# Design review: a minibinder against a Thermaceae transglycosylase SLT domain-containing protein

The target is a transglycosylase SLT domain-containing protein from Thermaceae.

Target sequence: MSEVNPALARQSCGDCGGRNLAQIVAGALAQAEGMGVPPDLVVALARRESSFNPHVDRVAYALQISSNGATCASGSEIGPLQVKPCAFRQVGMDPTLLLNMPIPARVQYATAAGIRYLAWLRGQFHTWCDVLHAYNRGPTAYRRGERNDAYVGQILAWASEYSELRV

Starting binder sequence: LYDELRAFADDPGDTSPFRQRVKRIIKKILDVIDHLGALIRKLISLIRAGEPENALEIRQYREAIAITYGTIIFELNELIQAFRDHAQ

Predicted structure:
Amino acid sequence: MSEVNPALARQSCGDCGGRNLAQIVAGALAQAEGMGVPPDLVVALARRESSFNPHVDRVAYALQISSNGATCASGSEIGPLQVKPCAFRQVGMDPTLLLNMPIPARVQYATAAGIRYLAWLRGQFHTWCDVLHAYNRGPTAYRRGERNDAYVGQILAWASEYSELRV
Amino acid sequence: LYDELRAFADDPGDTSPFRQRVKRIIKKILDVIDHLGALIRKLISLIRAGEPENALEIRQYREAIAITYGTIIFELNELIQAFRDHAQ
């Protein structure tokens, strides 16, 4: 698969902490390519979910309200891709390990969880459009007909934009 | 080497912006080393217990260690950049 342009990732998030964005890009390239998840989709998702902010400073709270990922508690989202601890568990990751990691490692681990969750959803749904609806609403709610066209449309538009900037 | 780097990083007697920047980066590297030590000790304990039900947890700790180790590379690049900026 095509590589994400690292200079684009750094430039597209001027004030979101260059280090955090660089970590997202490095992790996204390594993880996404290995799982068939388009790297530009991961970047666009991070932009939509968090504006490339790390969101790893409240891990203890997120773990508390989700019973260490035993439940999918609203408000327990972690990291640039806003992954709930239960989604970590779904993809074979242990969200409690975040407490044993320095901040940059938390960002990478949480981003890896989001990429694996996207891959897990892709095994259930035919298109990335469907996957993004399910990412936002939950796969059960999506199967019942819940949609978020604005969310999905924006992410796909940004992913297409990023793909066009690569050489 | 760790103790020497820690003593350097914690020494309050230097106000130069370059040396303060280097001390901050070294503190981050030492923090990563501390986290790695804790993770590795847990991994070794799980392996020594030898219980088959620990296989998932062992894999999870190995992954956490790999990710945490990778942040040293980032901090080393920051250290190199600090020396390059100082040489300008």

Every structure and binding outcome here is a computed prediction, and none has been measured.

## Binder positions 64, 61 and 19

The first step, p.Ala64Val on binder helix 3, makes predicted binding far weaker than that of the starting design. Ala64 only grazes target Leu97 and Met101, and with valine the model cannot place the binder reliably. A branched side chain may be too wide for this spot, and valine also suits a helix less well. The starting design remains the incumbent.

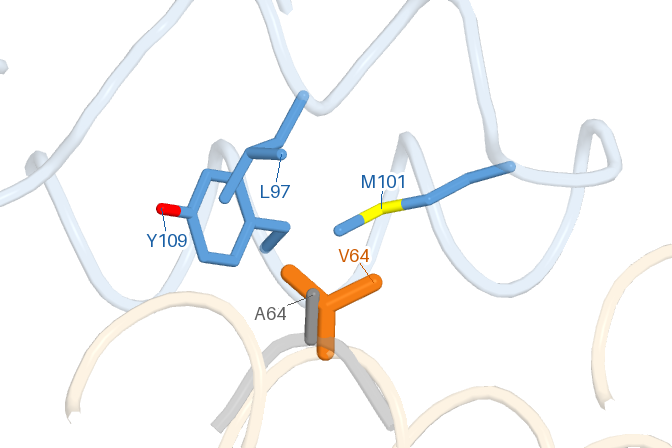
The p.Ala64Val variant is laid onto the incumbent's pose, with the old side chain in gray, the new one in orange and target Leu97, Met101 and Tyr109 in blue. The close-ups each come from a single predicted structure, whose polar contacts are dashed; the text goes by what most predictions agree on, which may be fewer bonds.

One turn away, p.Tyr61Trp underperforms the incumbent by a wide margin in silico. Tyr61 rests against target Leu97, whereas the tryptophan variant has no dependable binding mode. Both residues are aromatic, so the larger double ring or the missing hydroxyl may be responsible.

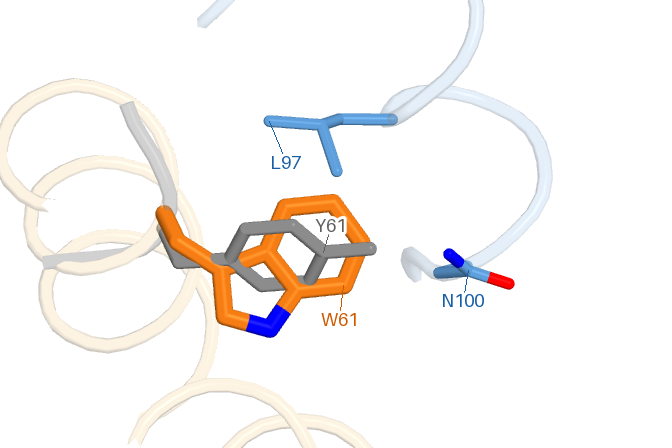
The p.Tyr61Trp edit is overlaid on the incumbent's pose beside target Leu97 and Asn100.

On binder helix 2, p.Arg19Met is predicted to weaken binding greatly. The binder's Arg19 has no consistent partner on the target, yet replacing it leaves the complex uncertain. The contacts do not explain this result, and arginine stays.

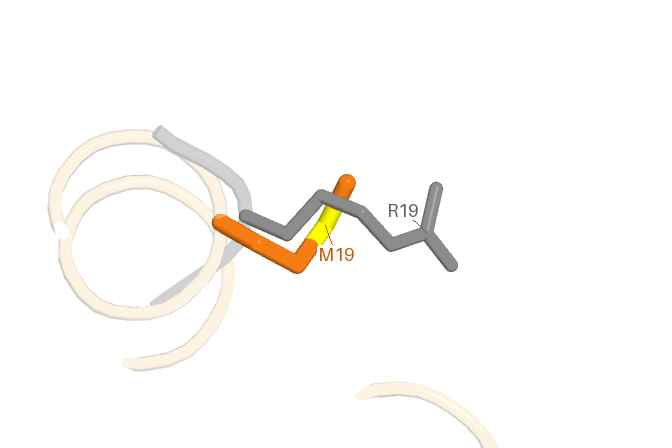
The p.Arg19Met edit is overlaid on the incumbent's pose, with no target residue close enough to draw.

With p.Ala64Ser, the design is much less likely to bind, by the model. Alanine's light contact with target Leu97 and Met101 gives way to an unsettled placement. Serine adds little bulk, but its hydroxyl may be costly to bury beside two nonpolar side chains, and it favors a helix less than alanine does.

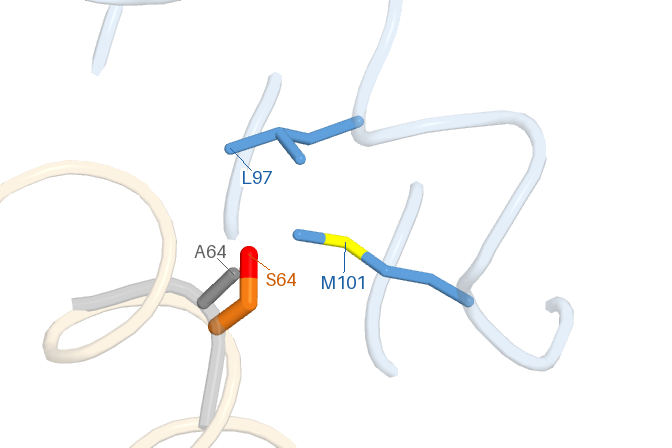
Target Leu97 and Met101 are shown with p.Ala64Ser, superposed on the incumbent's pose.

## Along the face of helix 3

Predicted binding is sharply reduced by p.Ile67Thr. Binder Ile67 lies against Ala105, Gln108 and Tyr109 on a target helix, while the threonine variant finds no convincing fit. Threonine keeps the branching but is smaller and polar, so it probably covers this patch less well.

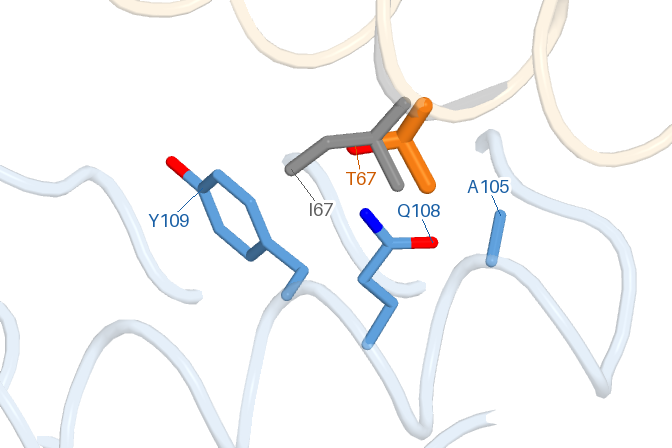
The p.Ile67Thr edit is laid onto the incumbent's pose against target Ala105, Gln108 and Tyr109.

The next step, p.Ile67Val, gives far weaker predicted binding. The model no longer docks the binder with confidence against target Ala105, Gln108 and Tyr109. Valine is nonpolar and just one carbon smaller, so polarity alone cannot account for both results here. Isoleucine's extra reach appears to matter, and it is retained.

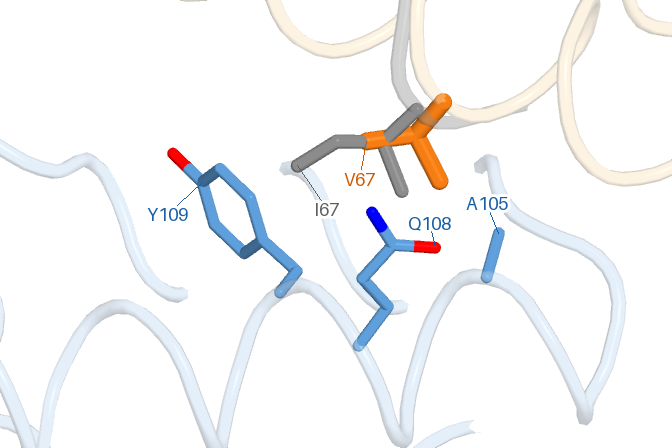
Target Ala105, Gln108 and Tyr109 appear with p.Ile67Val, overlaid on the incumbent's pose.

Two turns farther along, p.Glu75Gln heavily underperforms in silico. Binder Glu75 forms a salt bridge with the target's Arg19, and the glutamine variant yields no trustworthy complex. Glutamine has nearly the same shape but is neutral, which points to the negative charge as the useful feature.

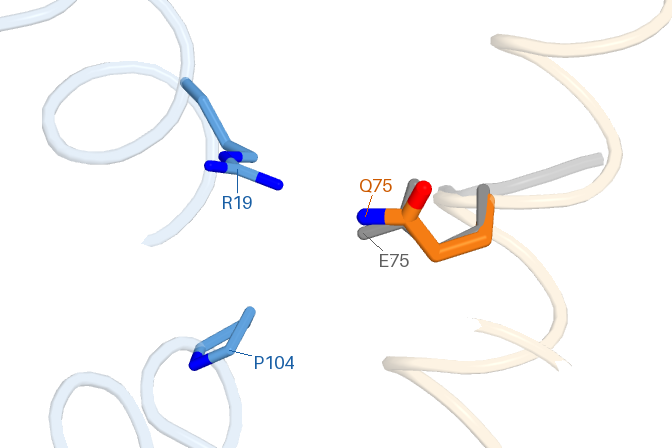
The p.Glu75Gln edit is superposed on the incumbent's pose near target Arg19 and Pro104.

Toward the other end of the helix, p.Gln60Met is predicted to weaken binding severely. Binder Gln60 makes a hydrogen bond to the backbone of target Gly92 and leans on Asp94 in the same loop. With methionine, the binder's position becomes doubtful. The new side chain is similar in length but has no amide, so it likely gives up a polar anchor. The starting design is still the incumbent.

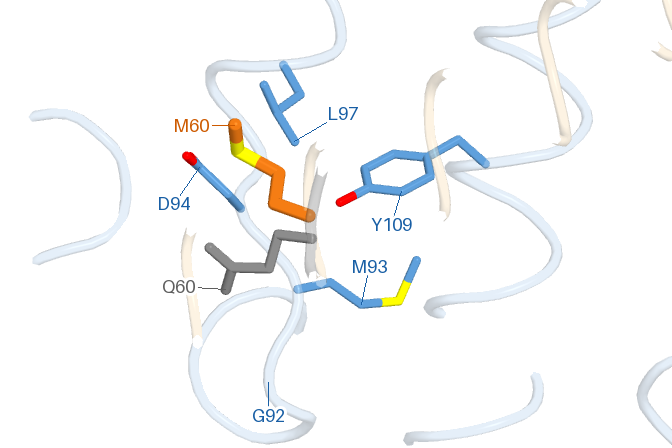
The p.Gln60Met edit is laid onto the incumbent's pose among target Gly92, Met93, Asp94, Leu97 and Tyr109.

## Helix 2 beside target Pro102

With p.Val32Leu, predicted binding is far stronger. Binder Val32 touches target Pro102, and leucine keeps that contact while also reaching Ala105. Elsewhere, binder Glu63 gains contact with target Met93. The longer nonpolar side chain plausibly fills space that valine leaves open, and leucine's preference for helices may help. This variant becomes the incumbent, and the edit is carried forward.

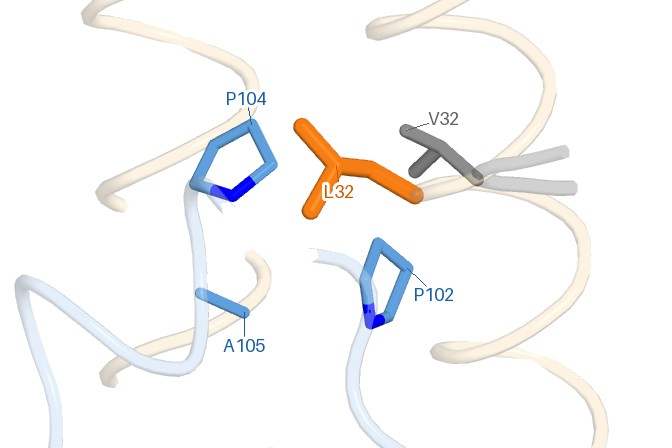
The p.Val32Leu edit is shown with target Pro102, Pro104 and Ala105.

## Helix 3 at positions 64, 60 and 75

Against the new incumbent, p.Ala64Met is much less likely to bind, by the model. Ala64 now brushes target Tyr109 as well as Leu97 and Met101, and methionine leaves the docking unresolved. Even a flexible nonpolar side chain seems hard to accommodate, so light contact need not mean spare room.

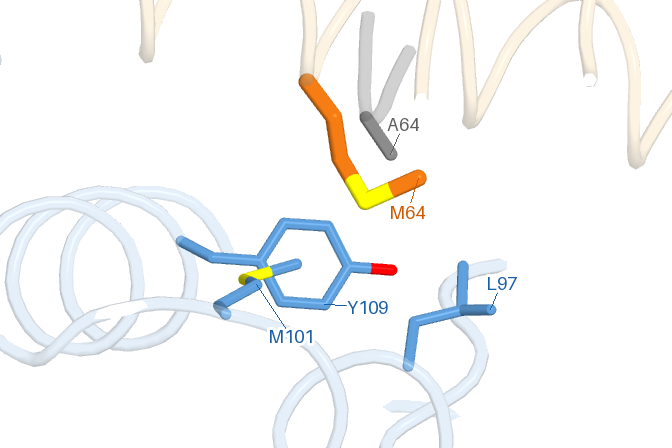
The p.Ala64Met edit is shown beside target Leu97, Met101 and Tyr109.

At the same position, p.Ala64Leu greatly reduces predicted binding. No reliable arrangement replaces alanine's glancing contacts with target Leu97, Met101 and Tyr109. Leucine and methionine both suit helices, so helix preference cannot explain the whole series. Valine, serine, methionine and leucine are all larger than alanine, making crowding the simplest shared inference.

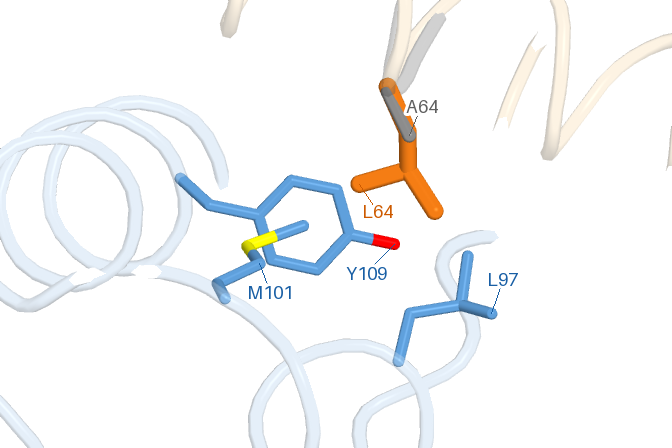
Target Leu97, Met101 and Tyr109 are drawn with p.Ala64Leu, laid onto the incumbent's pose.

The p.Gln60Leu step underperforms by a large margin in silico. In the incumbent, glutamine still bonds to the backbone of target Gly92 and lies against Asp94, but the leucine variant cannot be positioned with any certainty. Together with the methionine result, this suggests that nonpolar bulk is no substitute for the hydrogen bond.

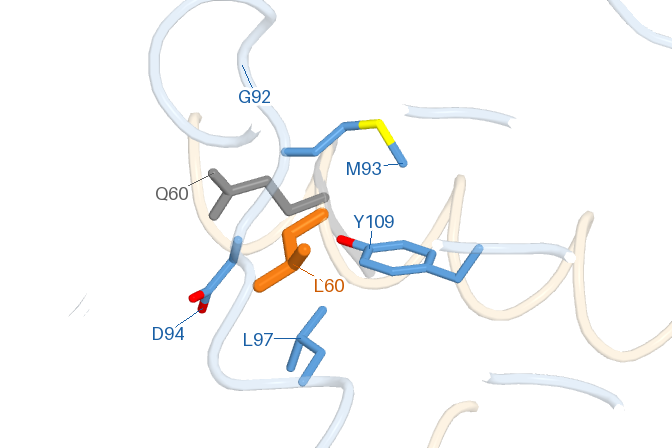
The p.Gln60Leu edit is overlaid on the incumbent's pose with target Gly92, Met93, Asp94, Leu97 and Tyr109.

Predicted binding is much weaker with p.Glu75Leu. In this incumbent, binder Glu75 only skims target Gln23 and Pro104, without the earlier salt bridge, and leucine leaves the binding mode undefined. Such faint contacts do not explain so large a loss. Both replacements tried here remove the charge, however, so attraction to the target's Arg19 may still matter. Glutamate stays.

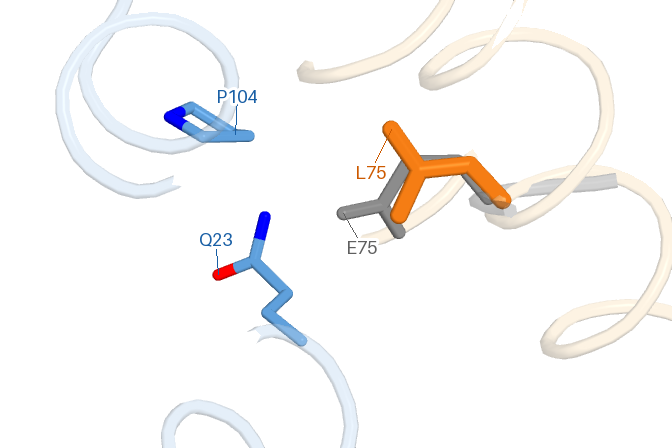
The p.Glu75Leu edit is superposed on the incumbent's pose near target Gln23 and Pro104.

## Helix 2 at positions 32 and 28

The edit p.Leu32Lys is predicted to weaken binding. Leucine sits against target Pro102 and Ala105, whereas lysine forms a salt bridge with target Glu164 in a different binding arrangement. A charged group probably suits the original nonpolar patch poorly, and the new pairing does not appear to compensate. The incumbent keeps Leu32.

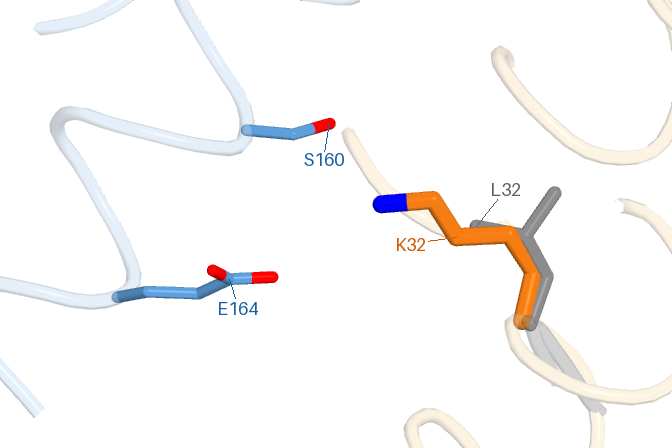
The p.Leu32Lys edit is shown near target Ser160 and Glu164, with the old binder laid onto the new pose.

One turn earlier, p.Lys28Asn outperforms the incumbent in silico. Binder Lys28 contacts target Pro104 but holds its positive charge close to the target's Arg19. Asparagine preserves the proline contact without that charge, while binder Glu75 regains its salt bridge with target Arg19 and settles against Pro104. Relief of repulsion is a likely reason for the gain, and the edit is kept.

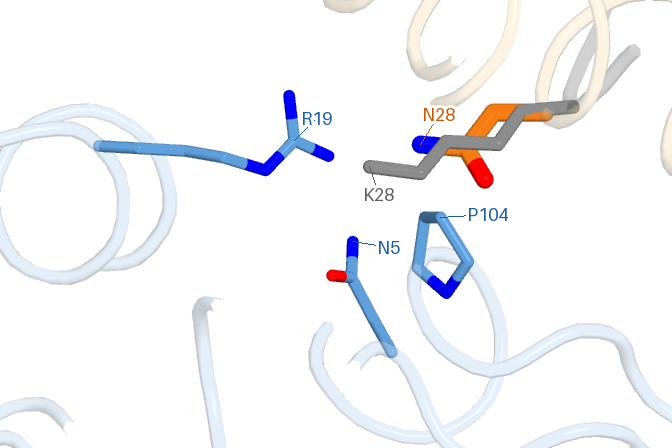
The p.Lys28Asn edit is shown with target Asn5, Arg19 and Pro104.

## The whole interface

The best design combines p.Lys28Asn/p.Val32Leu, and its predicted binding is far stronger than that of the starting design.

Final binder sequence: LYDELRAFADDPGDTSPFRQRVKRIIKNILDLIDHLGALIRKLISLIRAGEPENALEIRQYREAIAITYGTIIFELNELIQAFRDHAQ

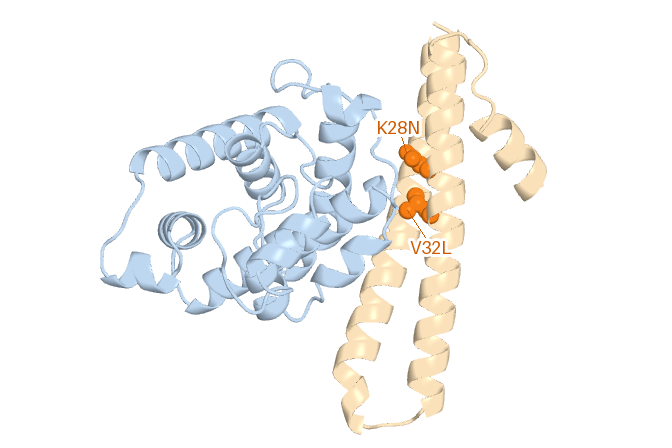
The final complex is shown with the target in pale blue, the binder in pale orange and the side chains changed by p.Lys28Asn/p.Val32Leu as orange spheres.

On binder helix 2, the predictions favor a nonpolar side chain with leucine's reach at position 32, covering target Pro102 and Ala105. Near the target's Arg19, they prefer neutral asparagine to lysine at binder position 28. On helix 3, they favor a hydrogen-bonding glutamine at 60, tyrosine at 61, a small alanine at 64, isoleucine at 67 and a negatively charged glutamate at 75.

Other binder residues join the modelled interface but are untested by edits. Asp31 meets target Pro102, His35 bonds to the backbone of target Asn100, Thr71 lies against target Pro104, Ala105 and Gln108, and Phe74 covers target Ala22, Gln23 and Ala26. Binder Glu63 and Glu78 form salt bridges with target Arg116 and Arg19, respectively.

The predictions argue against enlarging position 64, shortening 67, placing tryptophan at 61 or lysine at 32, and removing the amide at 60 or the charge at 75. They also disfavor methionine in place of the binder's own Arg19, for reasons that remain unclear. Overall, they favor closely sized nonpolar side chains over the target's surface from Leu97 to Tyr109, flanked by a hydrogen bond to its Gly92 and acidic partners for its Arg19 and Arg116.